Side-chain swaps in a minibinder against SirA

The starting design was a 68-residue minibinder modelled against SirA, the sporulation inhibitor of replication from Bacillaceae, and it rested on the target through its first helix, its third helix and a loop. Every structure and outcome described here reflects how a prediction model saw the interface, and none was measured at the bench.

Target sequence: MRHYEMYFIKQDVASEYAGKETLLYHLFSERKRALFVEEKSLLDKQVSFITEPVCEEDLNKYIVNELGGFRTYEFRNDGHRLSIKQSQSDASLFVRREKLNLYSSGSNDAETVFFEVIRKLTPSFFAIDFQSGRYGWLNPIKQQKLV

Starting binder: MSPEKKREVIREIYLLFREAENNPDDFELVEESLDRIKEILKKYPLPTGEYLMFFVRSERRELRRRQQ

Structure prediction before any mutation:
């Protein structure tokens, strides 16, 4: 089972830290590993400073509207669930004020549907899979300059 | 820096933030606390200290804006 945490990063921070994703990952990793209350408190302050709260109601409604026509999609108990039987892919997405939690099993098809829906809404969600050490933006933040 | 020293540094910064947050209308105390945190971060670099420095600079700027 794969687990992704996705954080809504403030736009000015995302722009400034484009190309510095390792620094973002280290911040969230340090917070996850923190054992002491004082350290956790400072790391919570740092994360809170660089993130935007998610509007749970608005995001849940958006996701329902985008996926509600799919036969294998269901929103129940505050969780978005998608199954793709042909590829044996299952994913569940939970929207919270601080972060999105995406749980996935089998092939990547179901989780990819959720990633595509979320990235259409905003470019500055930062996704982390702590178990595999993989991370990145759902959508590229840095825009190429045109000549 | 040893793990023991790292914890001491973190605790000092934590207490300074707490003092400032408990006395938000004492602008002189808040400014002094933020300045002290900035000095500590310069002397004892932390792995994520850059984010704390961003936060301190932002709070300092907002404090000065409110004093005008």
């Amino acid at each position: 089972m794969r687990h992704y945490e996705m954080y809504f990063i403030k736009q000015d921070v995302a722009s400034e830290y484009a190309g510095k994703e390792t620094l973002l990952y280290h911040l969230f990793s340090e917070r996850k590993r923190a054992l002491f209350v004082e350290e956790k408190s400072l790391l919570d302050k740092q994360v809170s400073f660089i993130t935007e709260p998610v509007c749970e109601e608005d995001l849940n409604k958006y996701i329902v509207n985008e996926l509600g026509g799919f036969r294998t999609y269901e929103f129940r108990n505050d969780g978005h669930r998608l199954s793709i039987k042909q590829s044996q892919s299952d994913a569940s997405l939970f929207v919270r004020r601080e972060k999105l939690n995406l749980y996935s099993s089998g092939s990547n098809d179901a989780e990819t549907v959720f990633f595509e829906v979320i990235r259409k809404l905003t470019p500055s969600f930062f996704a982390i899979d702590f178990q595999s050490g993989r991370y990145g933006w759902l959508n590229p933040i840095k825009q190429q300059k045109l000549v | 820096m040893s793990p023991e020293k790292k914890r001491e540094v973190i605790r000092e910064i934590y207490l300074l933030f707490r003092e400032a947050e408990n006395n938000p209308d004492d602008f002189e105390l808040v400014e002094e606390s933020l300045d002290r945190i900035k000095e500590i971060l310069k002397k004892y670099p932390l792995p994520t200290g850059e984010y704390l420095m961003f936060f301190v600079r932002s709070e300092r700027r907002e404090l000065r804006r409110r004093q005008q």

The binder's first helix ran along SirA from Phe36 to Lys45, mixing nonpolar packing around target Leu42 with salt bridges. The loop and third helix covered a neighboring patch that included target Tyr17, Leu23, Leu24, Leu27, Gln46 and Phe49. Each design below carried one swap and was compared with the reference, meaning the best design up to that point, initially the starting one.

The first design put phenylalanine in place of Ile10, a first-helix residue that lay against target Glu38, Glu39 and Leu42. It was predicted to bind worse, and the swap was dropped. The model could not place this variant with confidence, so any explanation is tentative, but a rigid ring may have been too bulky for the space that isoleucine filled.

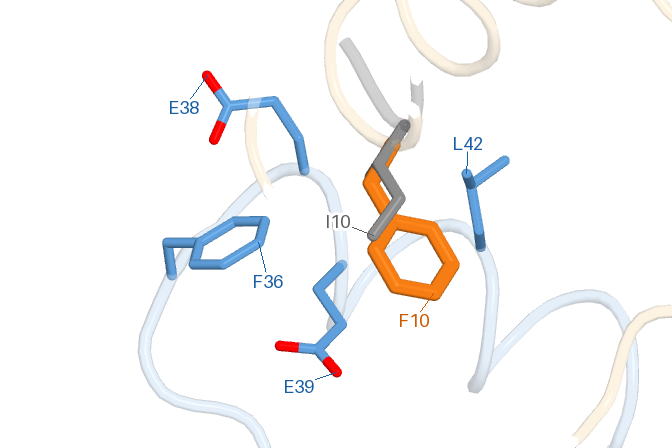
Phenylalanine (orange) in place of binder Ile10 (gray), with target Phe36, Glu38, Glu39 and Leu42 in blue. Each close-up shows one of several predicted models, with close polar atoms joined by dashes; the description keeps to bonds found in a majority of the models.

Next came tyrosine in place of Arg7, which leaned from the first helix onto Phe36 in a target loop. Predicted affinity stayed about level, and the reference was retained. Tyrosine met the same phenylalanine, suggesting that a ring offered little beyond what arginine's long side chain already supplied.

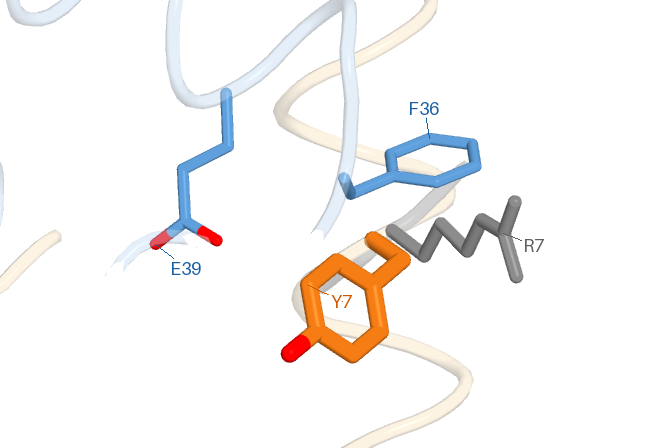
Tyrosine in place of binder Arg7, near target Phe36 and Glu39.

Phenylalanine in place of Arg7 presented target Phe36, the arginine's only partner, with a ring lacking the hydroxyl. The calculation had no real preference, so arginine stayed. The new ring touched Phe36, while binder Tyr14 lost its contact with target Leu42. Greater hydrophobicity here apparently brought no net benefit.

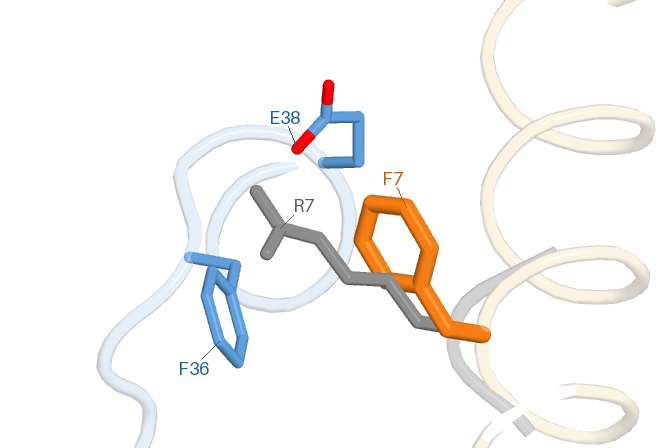
Phenylalanine in place of binder Arg7, beside target Phe36 and Glu38.

On the third helix, tyrosine went in place of Phe54, which rested on target Glu16 and Tyr17. This design performed much like the reference in silico and was set aside. Tyrosine kept the Tyr17 contact and traded Glu16 for target Phe49, and the salt bridge from binder Lys6 to target Glu39 disappeared. The two similar rings seemed to serve about equally well.

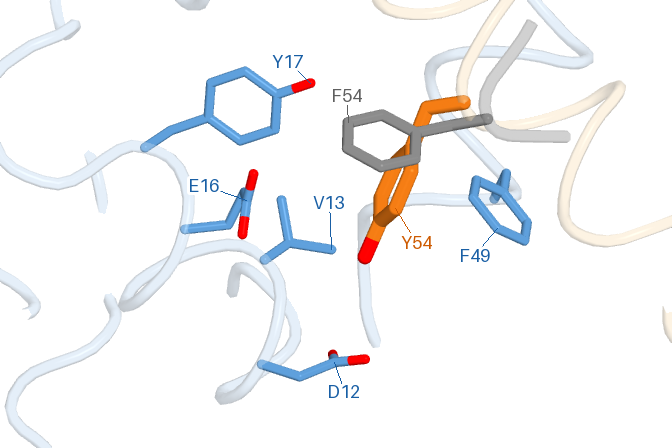
Tyrosine in place of binder Phe54, with target Glu16, Tyr17 and Phe49 among the residues shown.

Another third-helix design had phenylalanine in place of Leu52, whose single partner was target Gln46. Predicted affinity fell sharply, and leucine was kept. No reliable bound arrangement emerged. The larger ring may have crowded the spot where the helix approached Gln46, or disturbed the binder's own packing.

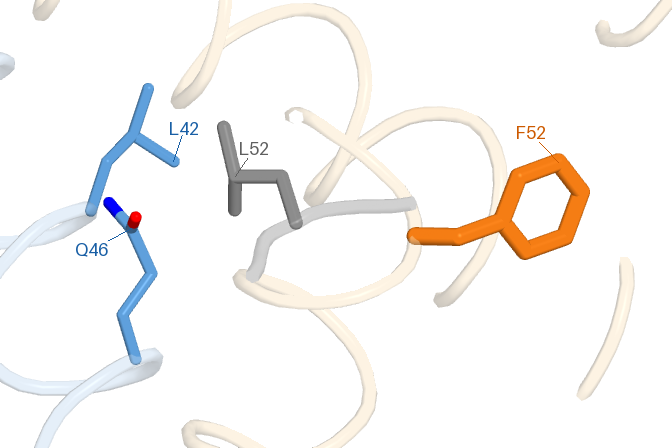
Phenylalanine in place of binder Leu52, overlaid on the reference pose with target Leu42 and Gln46.

Arginine in place of Glu21 reversed the charge of a first-helix residue that formed a salt bridge with target Lys45. The calculation disfavored it, leaving the reference unchanged. Although the variant's position on SirA was uncertain, the likely reason is that an attractive pair had become two neighboring positive charges.

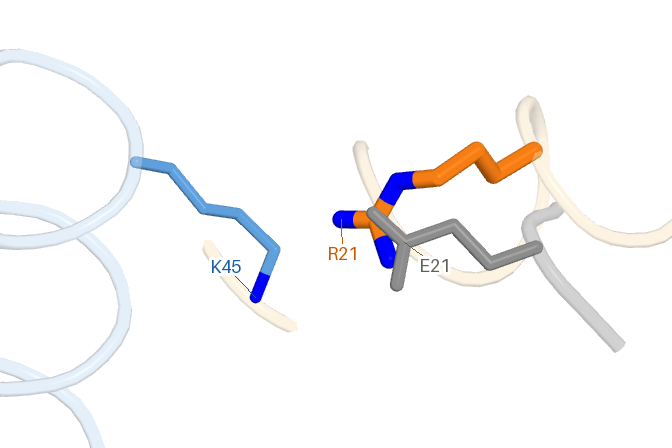
Arginine in place of binder Glu21, next to target Lys45.

Isoleucine in place of Arg7 put a shorter, branched side chain at the contact with target Phe36. By the model, it was about as likely to bind as the reference, and it was not carried forward. Isoleucine still reached Phe36. Binder Lys6 lost its bridge to target Glu39 and binder Ile10 its contact with target Leu42, with no evident net cost.

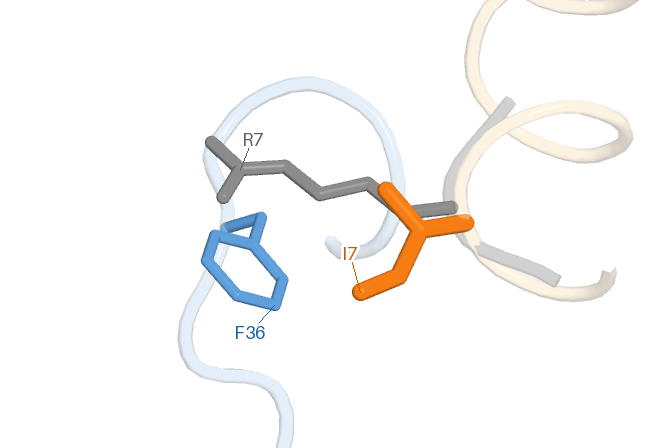
Isoleucine in place of binder Arg7, with target Phe36.

The following design used arginine in place of Tyr51. This third-helix tyrosine sat among target Tyr17, Leu23, Leu24, Leu27, Gln46 and Ile50, and hydrogen-bonded to the backbone of Leu23 and Leu24. The variant underperformed in silico and was discarded. Its contacts could not be read reliably, but burying a charge in such a nonpolar pocket would be expected to cost a good deal.

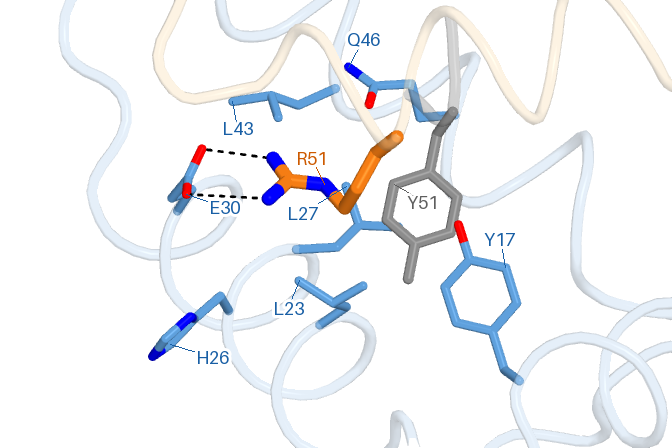
Arginine in place of binder Tyr51, amid target residues including Tyr17, Leu23, Leu27 and Gln46.

Arginine was also tried in place of Tyr14, whose ring extended from the first helix over target Glu38, Ser41 and Leu42. The model judged this design less likely to bind, so tyrosine remained. It gave no trustworthy picture of the complex. Possibly any attraction to Glu38 failed to make up for the loss of a broad, flat packing surface.

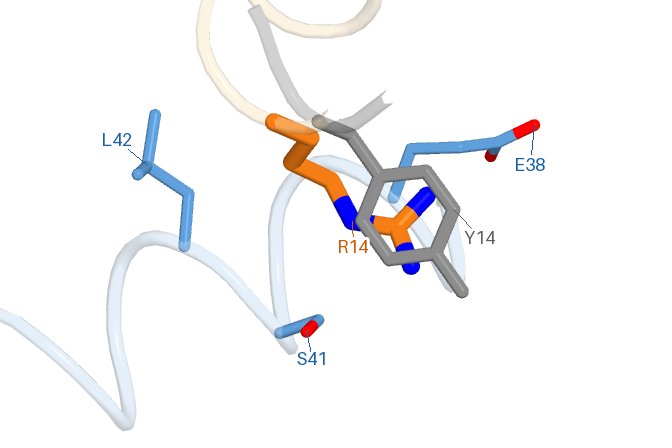
Arginine in place of binder Tyr14, with target Glu38, Ser41 and Leu42.

Valine in place of Ile13 trimmed one carbon from a first-helix side chain touching target Leu42. Predicted binding hardly changed, and the reference stood. Valine also reached Leu42, so the extra carbon seemed dispensable.

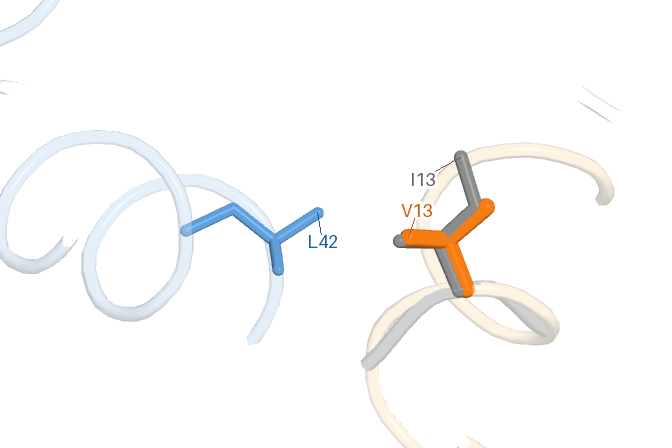
Valine in place of binder Ile13, beside target Leu42.

In the binder's loop, asparagine went in place of Thr48, which nestled against target Leu27, Glu30 and Leu43 and made a hydrogen bond to Gln46. The two designs came out roughly even in the calculation, and threonine stayed. Asparagine kept only the Leu27 contact, and the bridge between binder Lys6 and target Glu39 was lost too. The contacts do not explain why this was tolerated.

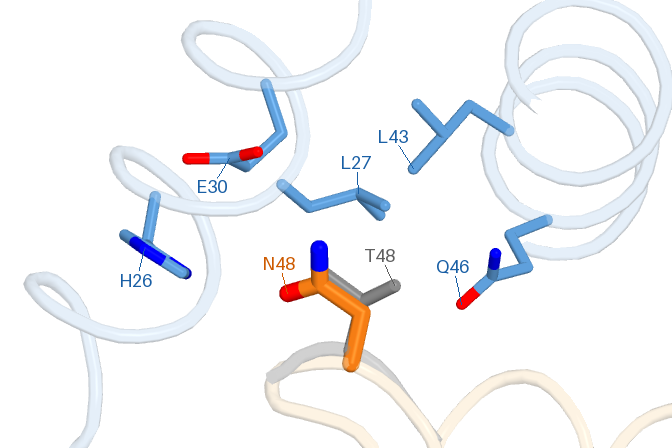
Asparagine in place of binder Thr48, with target His26, Leu27, Glu30, Leu43 and Gln46.

Methionine in place of Arg11 removed the charge from a first-helix residue that paired with target Glu38. Predicted affinity held steady, and the swap was not adopted. Methionine lay against Glu38 instead. Salt bridges near solvent often contribute little, which may be why simple packing could substitute here.

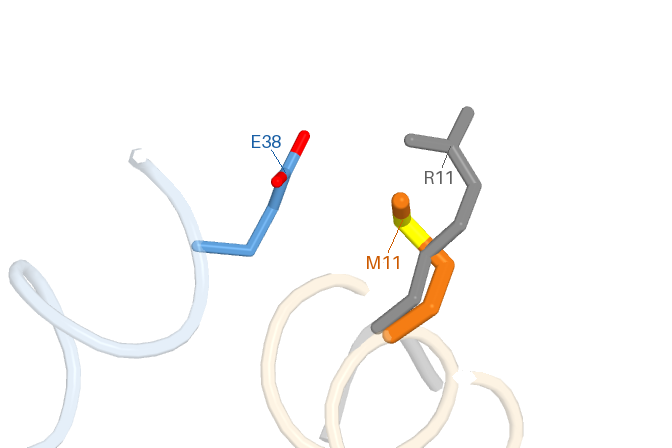
Methionine in place of binder Arg11, next to target Glu38.

Serine in place of Leu52 put a small polar group where leucine had met target Gln46. This design was strongly disfavored by the calculation and was dropped. The model settled on no convincing complex. Since phenylalanine had also done badly, the position probably needed leucine's particular size and nonpolar shape, despite its having just one target partner.

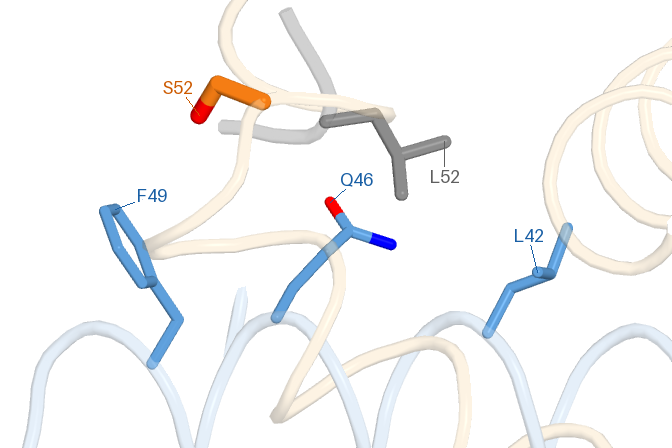
Serine in place of binder Leu52, overlaid on the reference pose with target Leu42, Gln46 and Phe49.

Phenylalanine in place of Tyr51 kept the ring in the leucine-lined pocket and removed the hydroxyl that bonded to the backbone of target Leu23 and Leu24. The design was predicted to bind far better and became the reference. Phenylalanine contacted target Tyr17, Leu23, Leu24, Leu27 and Gln46, though no longer Ile50, and binder Pro47 gained a contact with target His26. Stripping water from the hydroxyl may have cost more than its hydrogen bonds repaid. A preference for nonpolar groups in this pocket would also fit the arginine result.

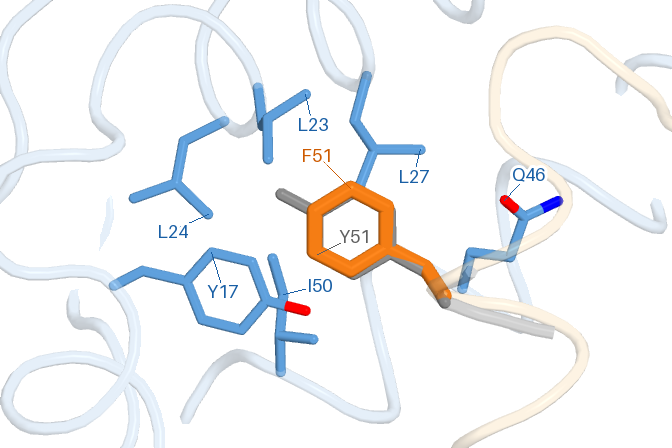
Phenylalanine in place of binder Tyr51, among target Tyr17, Leu23, Leu24, Leu27, Gln46 and Ile50.

With Phe51 carried forward, valine went in place of Phe55, a third-helix residue that now touched target Lys45 and Phe49. Predicted affinity rose, making this the new reference. Valine kept the Phe49 contact and gave up Lys45. The smaller side chain may have let the helix settle more comfortably, although the contacts alone do not establish that.

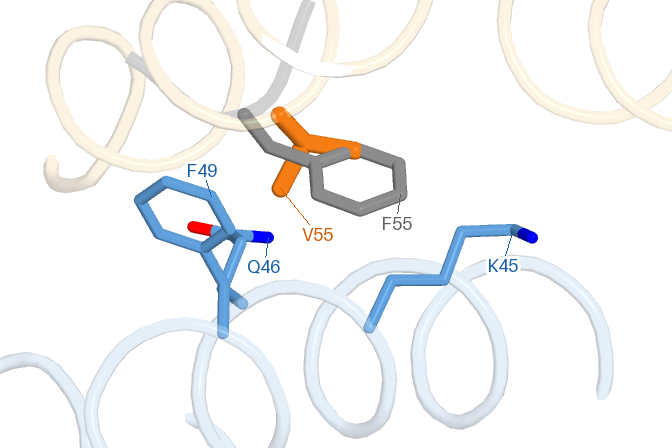
Valine in place of binder Phe55, near target Lys45, Gln46 and Phe49.

On the background of Phe51 and Val55, lysine in place of Arg11 preserved the positive charge at the salt bridge with target Glu38. It neither outperformed nor underperformed the reference in silico to any real degree, and arginine was retained. Lysine only grazed Glu38. Together with the methionine design, this suggested that the bridge mattered little.

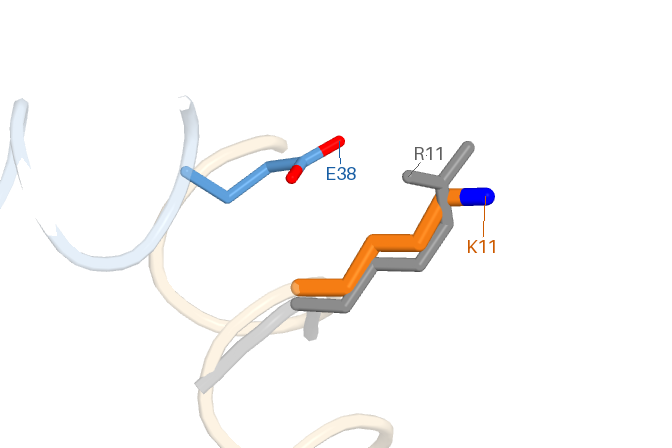
Lysine in place of binder Arg11, with target Glu38.

Lysine in place of Phe54 introduced a charge where, in the current reference, the ring lay on target Tyr17 and Phe49. The calculation favored this design, and it took over as the reference. Lysine maintained both contacts and added a salt bridge to target Glu16. Its hydrocarbon stem probably stood in for the ring while its tip supplied a complementary charge, which neither phenylalanine nor tyrosine could offer.

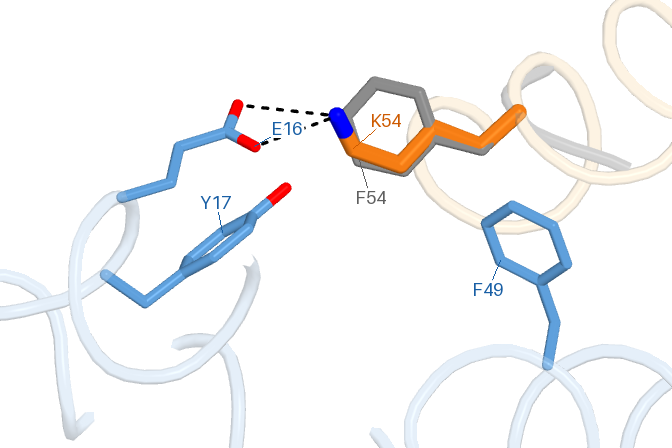
Lysine in place of binder Phe54, with target Glu16, Tyr17 and Phe49.

Lysine was then put in place of Arg7, which still rested on target Phe36. The modelled likelihood of binding was essentially unchanged, so the reference stayed. Lysine made the same contact, as had every side chain tried there, implying that Phe36 needed only some hydrocarbon surface to lean on.

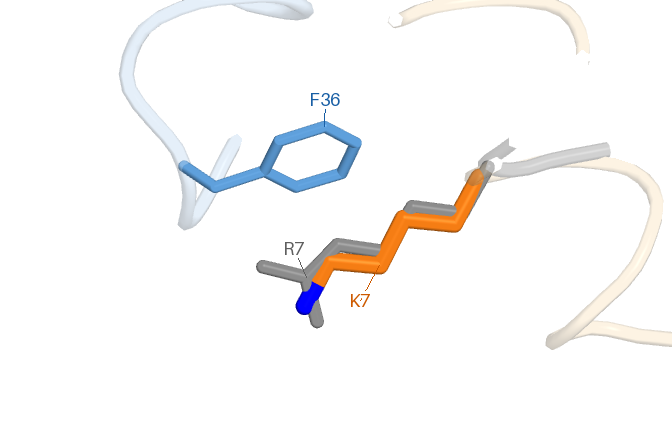
Lysine in place of binder Arg7, beside target Phe36.

The best design overall carried phenylalanine in place of Tyr51, lysine in place of Phe54 and valine in place of Phe55, all on the third helix. It was predicted to bind far better than the starting design, and its interface was modelled with confidence.

Final binder: MSPEKKREVIREIYLLFREAENNPDDFELVEESLDRIKEILKKYPLPTGEFLMKVVRSERRELRRRQQ

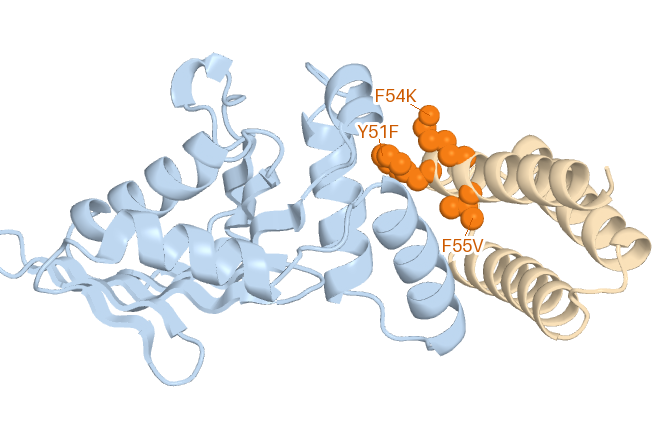
The whole final complex, with SirA in pale blue, the binder in pale orange and the side chains of binder Phe51, Lys54 and Val55 as orange spheres.

For a binder to this face of SirA, the predictions favored a nonpolar aromatic anchor at position 51, in the pocket formed by target Tyr17, Leu23, Leu24, Leu27, Gln46 and Ile50, with leucine beside it at 52. Nearby, they preferred a long, positive side chain at 54 to reach target Glu16 and a compact hydrophobic one at 55 against target Phe49. On the first helix, they favored keeping Ile10 and Tyr14 around target Leu42 and the acidic Glu21 opposite target Lys45, though each was compared with only one alternative.

Binder positions 7, 11, 13 and 48 tolerated the swaps tried without predicted gain. What the calculations argued against was a hydroxyl or positive charge at 51, a bulky ring at 10 or 52, a small polar residue at 52, and arginine at 14 or 21.